The binder covers a patch of an OmpA family protein where exposed strands are flanked by helices and loops. Valine and phenylalanine side chains lie on the strands beside arginines and a glutamate, with a proline on one flank and a methionine on the other.

The target sequence is: MHRRTLSLLALLPLLGACANLNRDPAAEPVRVVFFNEDSDTLDAPARAVVQSAAEAAARFSNVRVNVFGYAGPVGGAAFNRALSEERARHVSELLRQYGVPAERVFILGRGEVPFDMAPVESRRVEIRLATP

The starting design, a helical minibinder of 66 residues, is: DKIIIKILEIIEKELKLIKQDLYGQLLKYEERGSEKAIPVKKKTYIVAKTIEIISRIIKKLKKALQ

This is the structural model for those sequences.
Amino acid sequence: MHRRTLSLLALLPLLGACANLNRDPAAEPVRVVFFNEDSDTLDAPARAVVQSAAEAAARFSNVRVNVFGYAGPVGGAAFNRALSEERARHVSELLRQYGVPAERVFILGRGEVPFDMAPVESRRVEIRLATP
Amino acid sequence: DKIIIKILEIIEKELKLIKQDLYGQLLKYEERGSEKAIPVKKKTYIVAKTIEIISRIIKKLKKALQ
Repeated sequence: MHRRTLSLLALLPLLGACANLNRDPAAEPVRVVFFNEDSDTLDAPARAVVQSAAEAAARFSNVRVNVFGYAGPVGGAAFNRALSEERARHVSELLRQYGVPAERVFILGRGEVPFDMAPVESRRVEIRLATP
Repeated sequence: DKIIIKILEIIEKELKLIKQDLYGQLLKYEERGSEKAIPVKKKTYIVAKTIEIISRIIKKLKKALQ
């Protein structure tokens, strides 16, 4: 019972993928852009990631592009909030330059976040695709 | 020489792309509580450290050419 029933259930998702169903935007990978300390400048690898996000968004007829800015826990909270917002805004502007309609791009809350391995982890923007 | 600097810059750029992809995967695994986050975190750390080393070498080589 267990082996056969579970195997049949596993086949159903595979058949769904082959049936040319609309892709779920939330299944897209989280795209991450990193920044240097106290910077909102986008280097070439960062710009490539933003371009990839724009290309992915173009594959959906209806998609929301959420842009989350983050800052490190060190320094003044007001400064870090402003920096995280500027990072997210800069990425959002680049998304529009790469062809994402402005009404699809949303700059969403940010916060001071701890880092685990290195301070650069907190100095990021996340680009997440979602259904509207 | 100058060719070596250009090769290292290409490698650094590619590693930065890999790091960005790994970190995106890490965020999703951590949000789901998946144990897959553990090996991805180790890979991300190794890649990040490699980028730091390469970046330092590039800076030293460029300074030597001034």

All structures and outcomes described here are computed predictions, not laboratory measurements. Each variant carries mutations in the binder and is compared with the template, the best design up to that point.

## Variant 1: Y23→K

Y23→K presumably makes the binder far inferior to the starting template at binding the target. Y23, on helix 1, lies against target V32, F34, E121 and R124 and hydrogen bonds to R124. The lysine variant cannot be placed reliably, probably because it trades a broad ring for a positive charge beside that arginine.

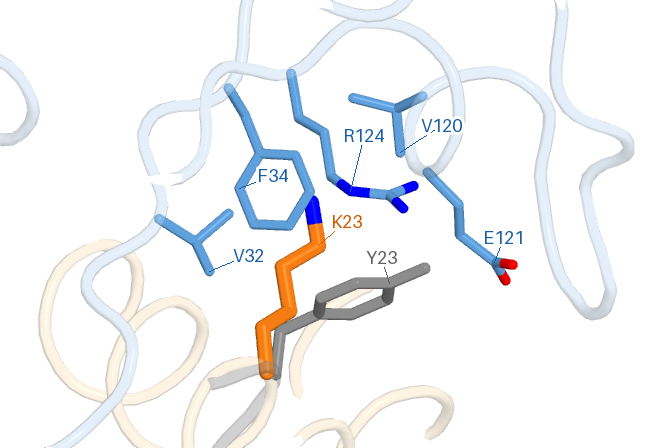
Y23→K is overlaid on the template pose near target V32, F34, E121 and R124, with the old side chain gray, the new one orange and target residues blue. The close-ups each come from a single predicted structure, whose polar contacts are dashed; the discussion ignores those that don't recur across predictions.

## Variant 2: Q20→G/L27→R

Q20→G/L27→R is thought to leave the binder much less able to bind. On helix 1, Q20 touches target V32, F34 and V49 and hydrogen bonds to the backbone of target P45, while L27 rests on target E126. No dependable binding mode remains. Glycine may loosen the helix and arginine may fit poorly, but their effects cannot be separated.

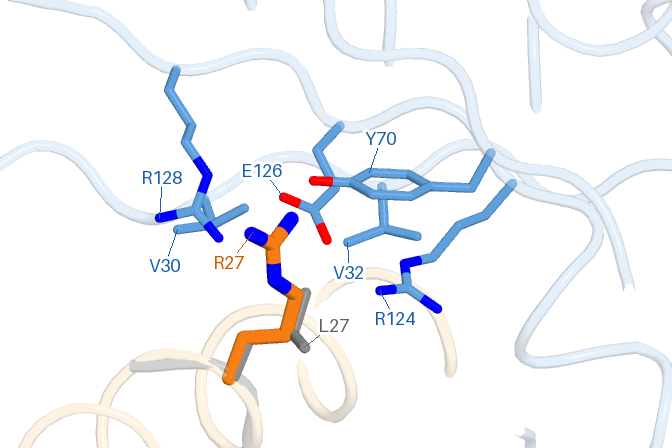
L27→R is overlaid on the template pose near target V30, V32, R124, E126 and R128.

## Variant 3: K41→G

Under K41→G, predicted affinity falls sharply. K41, on helix 2, leans against M117 in a target loop, and with glycine the binder's position becomes uncertain. The likely costs are the lost lysine side chain and a more flexible helix.

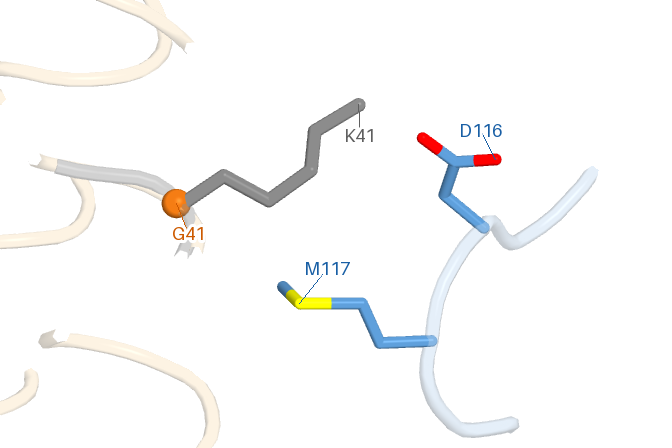
K41→G is overlaid on the template pose beside target D116 and M117.

## Variant 4: L17→R

If the binder undergoes L17→R, its complex is expected to form less readily. L17, on helix 1, meets P45 in a target helix. The contacts of the arginine are unresolved, but a charged side chain is plausibly a poorer partner for the nonpolar proline ring.

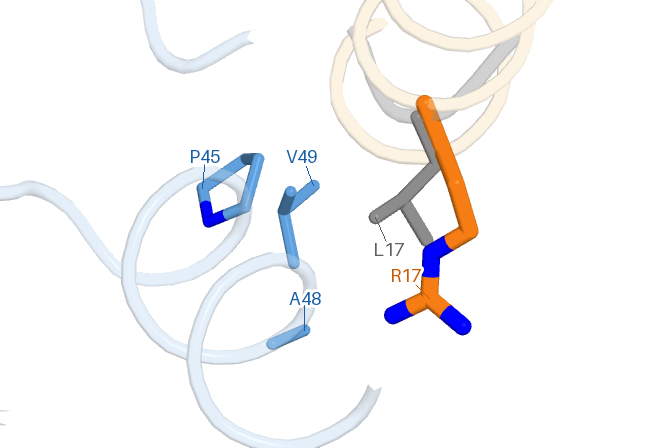
L17→R is shown with target P45, A48 and V49.

## Variant 5: Q20→E/E31→K

For binding, Q20→E/E31→K presumably leaves the design far behind the template. Binder Q20 faces nonpolar target residues, while E31, further along helix 1, forms a salt bridge with target R128. The variant lacks a trustworthy pose. An acid in nonpolar surroundings could be responsible, as could a lysine facing an arginine.

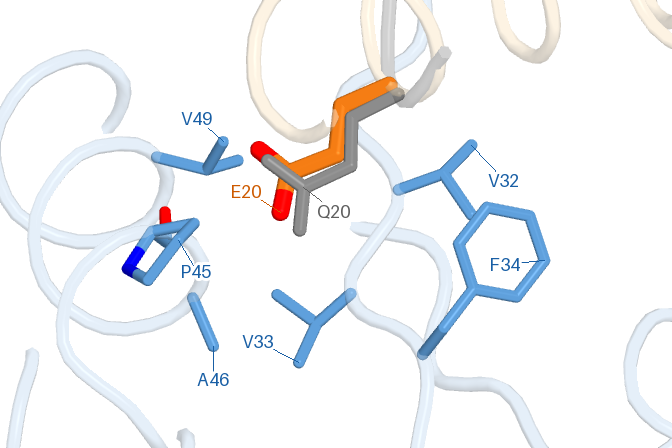
Q20→E is overlaid on the template pose among target V32, F34, P45 and V49.

## Variant 6: G24→S

The G24→S variant is thought to be less able to bind the target. G24, on helix 1, only grazes target V30 and V32, and the serine variant has no well-defined placement. Glycine may let the helix approach these valines more closely than even a small polar side chain allows.

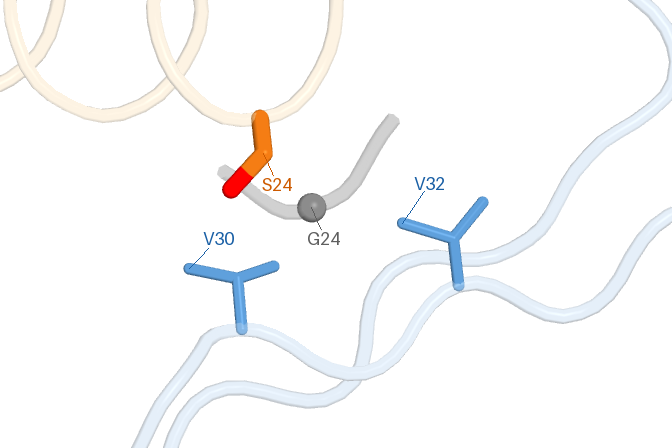
G24→S is shown opposite target V30 and V32.

## Variant 7: K16→M/L17→W

Under K16→M/L17→W, modelled affinity goes down. Both helix 1 residues contact target P45 in the template, and K16 also forms a salt bridge with target D43. The new arrangement is uncertain. Methionine cannot keep the charge pair and tryptophan may be too bulky, so either could contribute.

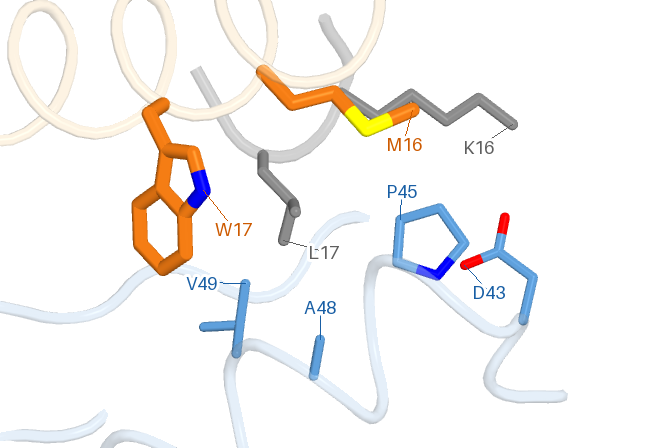
K16→M/L17→W is shown with target D43, P45, A48 and V49.

## Variant 8: K19→R

With K19→R, the complex is predicted to form more readily, and this variant becomes the template. At this helix 1 position, both lysine and arginine lie against F34 on a target strand. The unchanged partner leaves the gain unexplained, although the flat guanidinium group may suit the aromatic ring better.

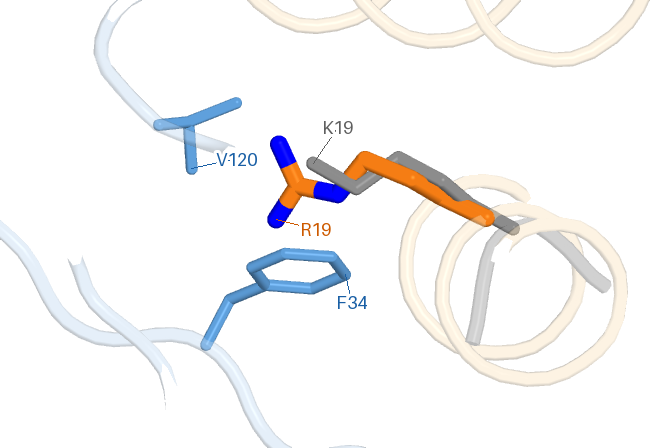
K19→R is shown beside target F34 and V120.

## Variant 9: L27→R/E31→L

L27→R/E31→L presumably yields a much poorer binder than the new template. Binder L27 and E31 contact target E126 and R128, respectively, and no reliable pose survives their replacement. Leucine cannot form the salt bridge, and the added arginine may be repelled by the target's own, but neither effect is isolated.

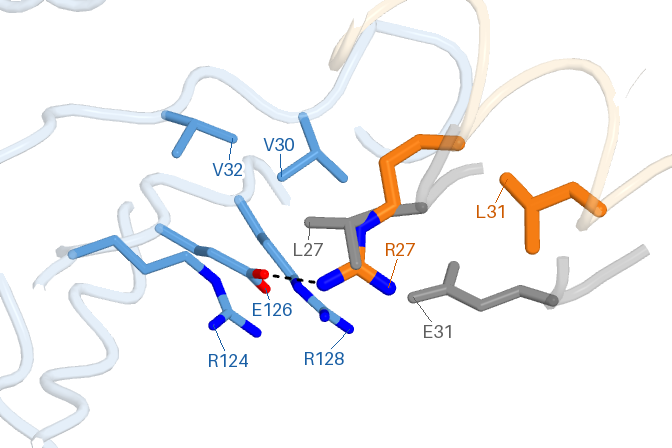
L27→R/E31→L is shown with target V30, V32, R124, E126 and R128.

## Variant 10: K28→Y/Y45→F

K28→Y/Y45→F is thought to reduce the ability to bind. K28, on helix 1, touches target V30 and hydrogen bonds to the backbone of target A26 and E28, whereas tyrosine merely brushes target A27, E28 and V30. On helix 2, F45 keeps the contact that Y45 makes with target M117. The lost hydrogen bonds are the visible change, though not necessarily the cause.

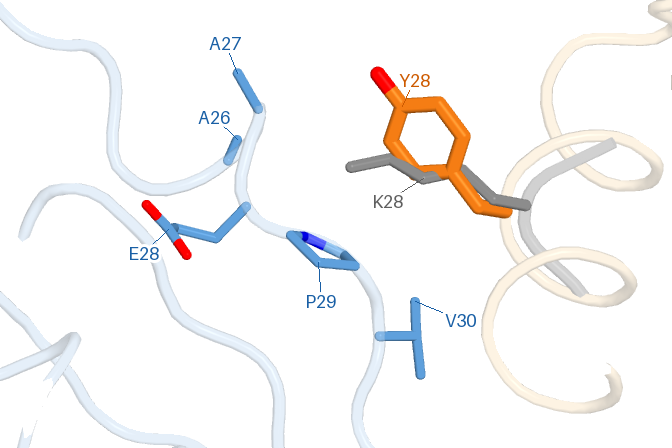
K28→Y is shown beside target A26, A27, E28, P29 and V30.

## Variant 11: R19→E

Under R19→E, computed affinity drops steeply. Binder R19 lies on target F34, and the glutamate variant cannot be positioned with confidence. Since both lysine and arginine serve here, the ring appears to prefer a long cationic neighbor to a shorter acid.

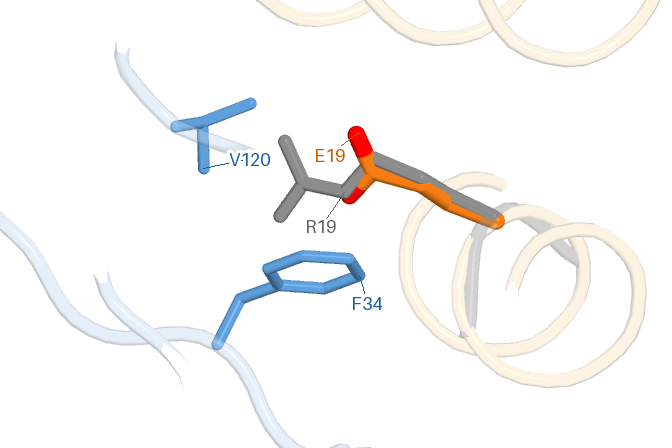
R19→E is overlaid on the template pose near target F34 and V120.

## Variant 12: G24→I/E31→R

If the binder undergoes G24→I/E31→R, its complex is expected to form far less readily. No dependable contacts emerge. Isoleucine may crowd target V30 and V32, which the glycine just skims, while arginine replaces the salt bridge partner of target R128 with a like charge. Either could account for the loss.

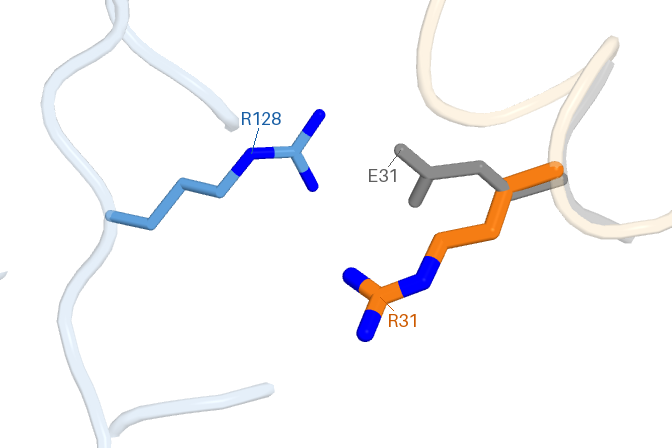
E31→R is overlaid on the template pose opposite target R128.

## Variant 13: A48→I

A48→I presumably makes the design far superior to the template at binding, and it is carried forward with R19. A48, on helix 2, has no consistent target contact, whereas isoleucine reaches V120 in a target helix. Binder Y23 also gains a contact with target M117 and a hydrogen bond to target E121. The larger nonpolar side chain seems to fill a gap and help seat the neighboring interface.

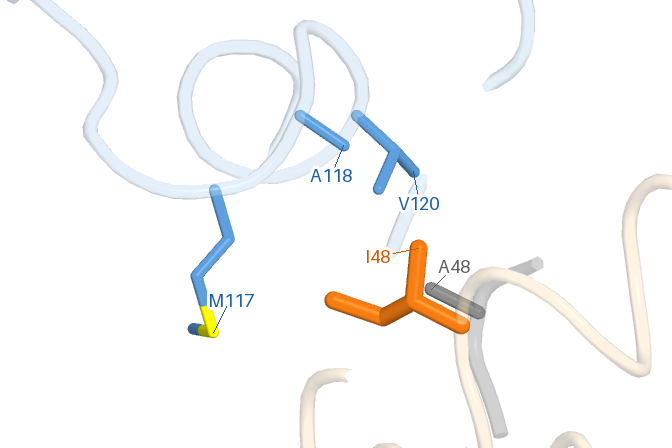
A48→I is shown with target M117, A118 and V120.

## Variant 14: K28→Y

K28→Y alone is thought to leave the binder about as able to bind, and the template keeps its lysine. The hydrogen bonds to the backbone of target A26 and E28 give way to glancing contact with target A27 and V30, while binder Q20 gains a hydrogen bond to the backbone of target F34. The lysine's bonds thus appear dispensable in this template.

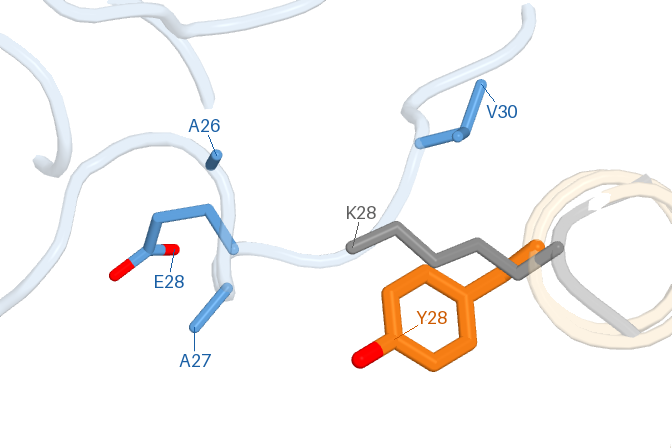
K28→Y is shown with target A26, A27, E28 and V30.

## Variant 15: K41→N

Under K41→N, predicted affinity declines greatly. In this template, binder K41 forms a salt bridge with target D116 as well as touching target M117. Asparagine, like glycine earlier, leaves the pose undetermined, which suggests that the loop needs the reach of lysine, its charge, or both.

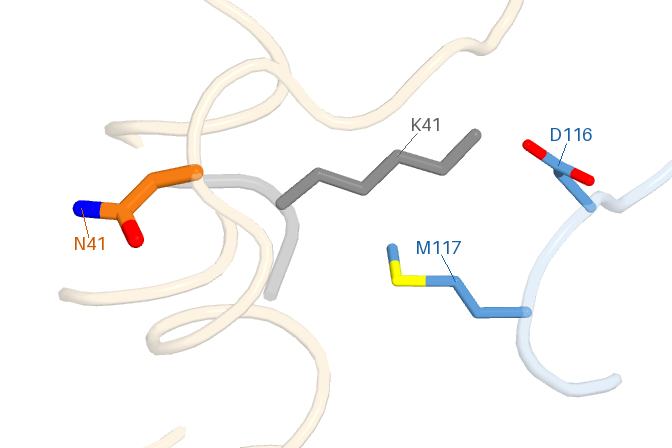
K41→N is overlaid on the template pose beside target D116 and M117.

## Variant 16: K13→D/Q20→A

With K13→D/Q20→A, the complex is predicted to form more readily, and both mutations enter the template. On helix 1, D13 contacts target P45 as K13 does. Binder A20 gives up the glutamine's hydrogen bond to the P45 backbone and only skims target V32, F34 and V49. These contacts do not explain the gain. Alanine may stabilize the helix and spare a polar group from burial, but neither mutation can be credited alone.

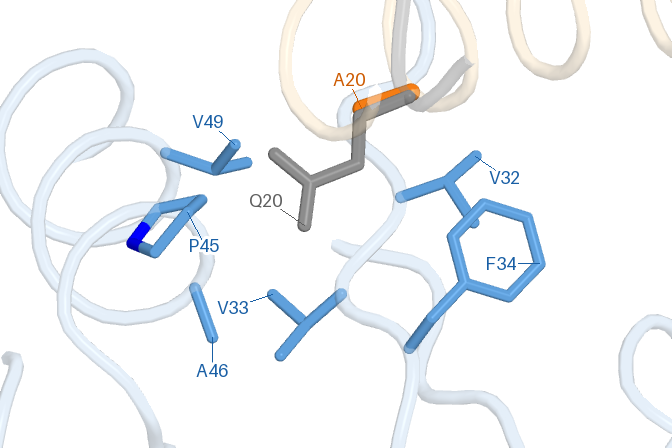
Q20→A is shown among target V32, F34, P45 and V49.

## Variant 17: Y45→F

Y45→F presumably leaves binding on par with the template, and it is not retained. Either ring rests on target M117 from helix 2, so the tyrosine hydroxyl appears to add little. Both mutations of variant 10 are therefore about neutral singly, and that earlier loss may reflect their combination or the older template.

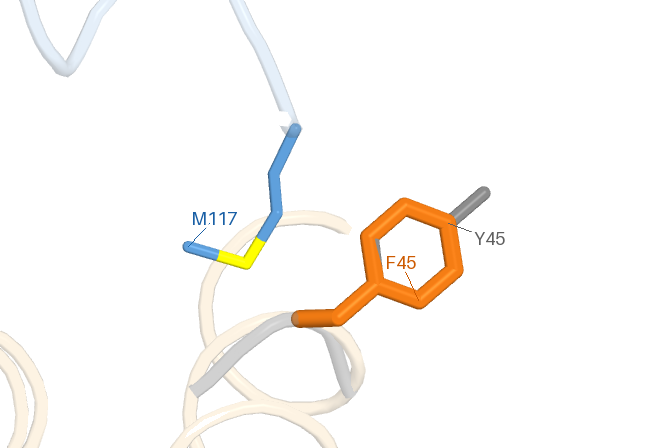
Y45→F is shown against target M117.

## Variant 18: D13→S

The D13→S variant is thought to bind about as well as the template, which keeps D13. Serine makes only faint contact with target P45, where aspartate sits more closely. Neither that contact nor the negative charge seems necessary, so the gain in variant 16 may stem from removing the lysine or introducing A20.

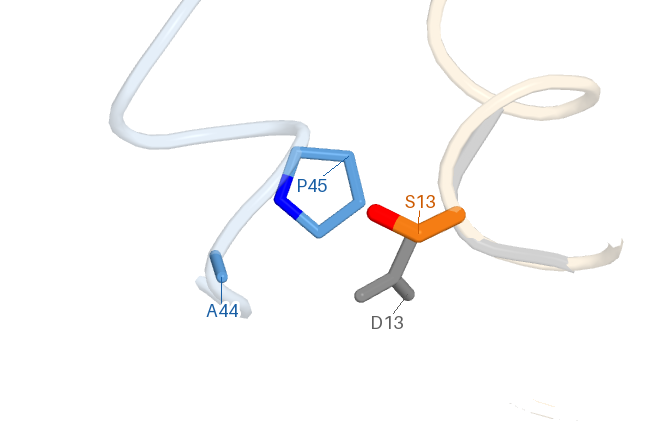
D13→S is shown beside target A44 and P45.

## Variant 19: Y45→H

Under Y45→H, modelled affinity holds roughly steady, and the template is unchanged. Histidine lies against target M117 as tyrosine and phenylalanine do, suggesting that the methionine accepts flat rings of differing polarity.

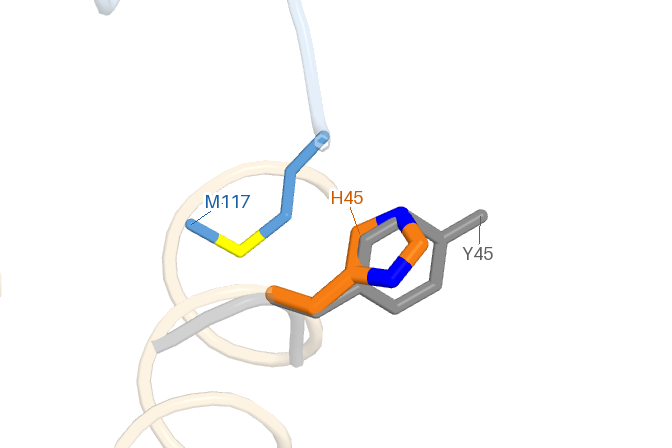
Y45→H is shown against target M117.

## The final design and the target's preferences

The best design overall is variant 16, which carries K13→D/K19→R/Q20→A/A48→I. It is predicted to bind far better than the starting design, and its interface is modelled with confidence.

Its sequence is: DKIIIKILEIIEDELKLIRADLYGQLLKYEERGSEKAIPVKKKTYIVIKTIEIISRIIKKLKKALQ

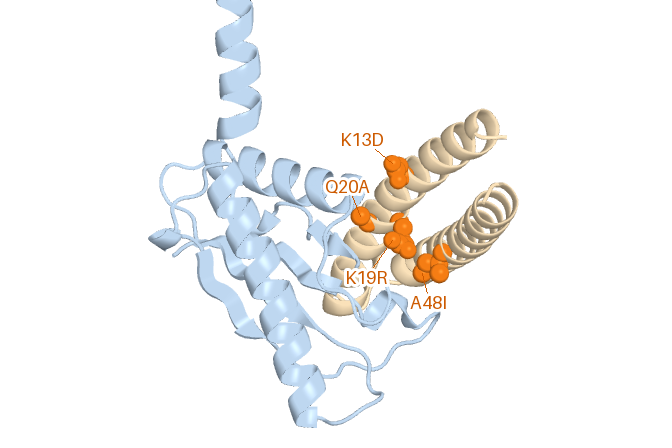
The final complex is shown with the target pale blue, the binder pale orange and the side chains that differ from the start as orange spheres.

On binder helix 1, the predictions favor tyrosine at position 23 over target V32, F34 and R124, arginine at 19 against target F34, leucine at 17 on target P45, and glycine at 24. They also support keeping binder L27 and the salt bridges from binder K16 and E31 to target D43 and R128, although these residues change only in paired mutations. Alanine is accommodated at position 20.

On helix 2, the predictions favor a bulky nonpolar residue such as isoleucine at 48 to reach target V120, and lysine at 41 beside target D116 and M117. Binder positions 13, 28 and 45 are more permissive, though only rings are tried at 45. The changes to avoid are a positive charge at 17 or 23, an acid at 19, a side chain at 24, a short residue at 41 and, probably, loss of the acid at 31.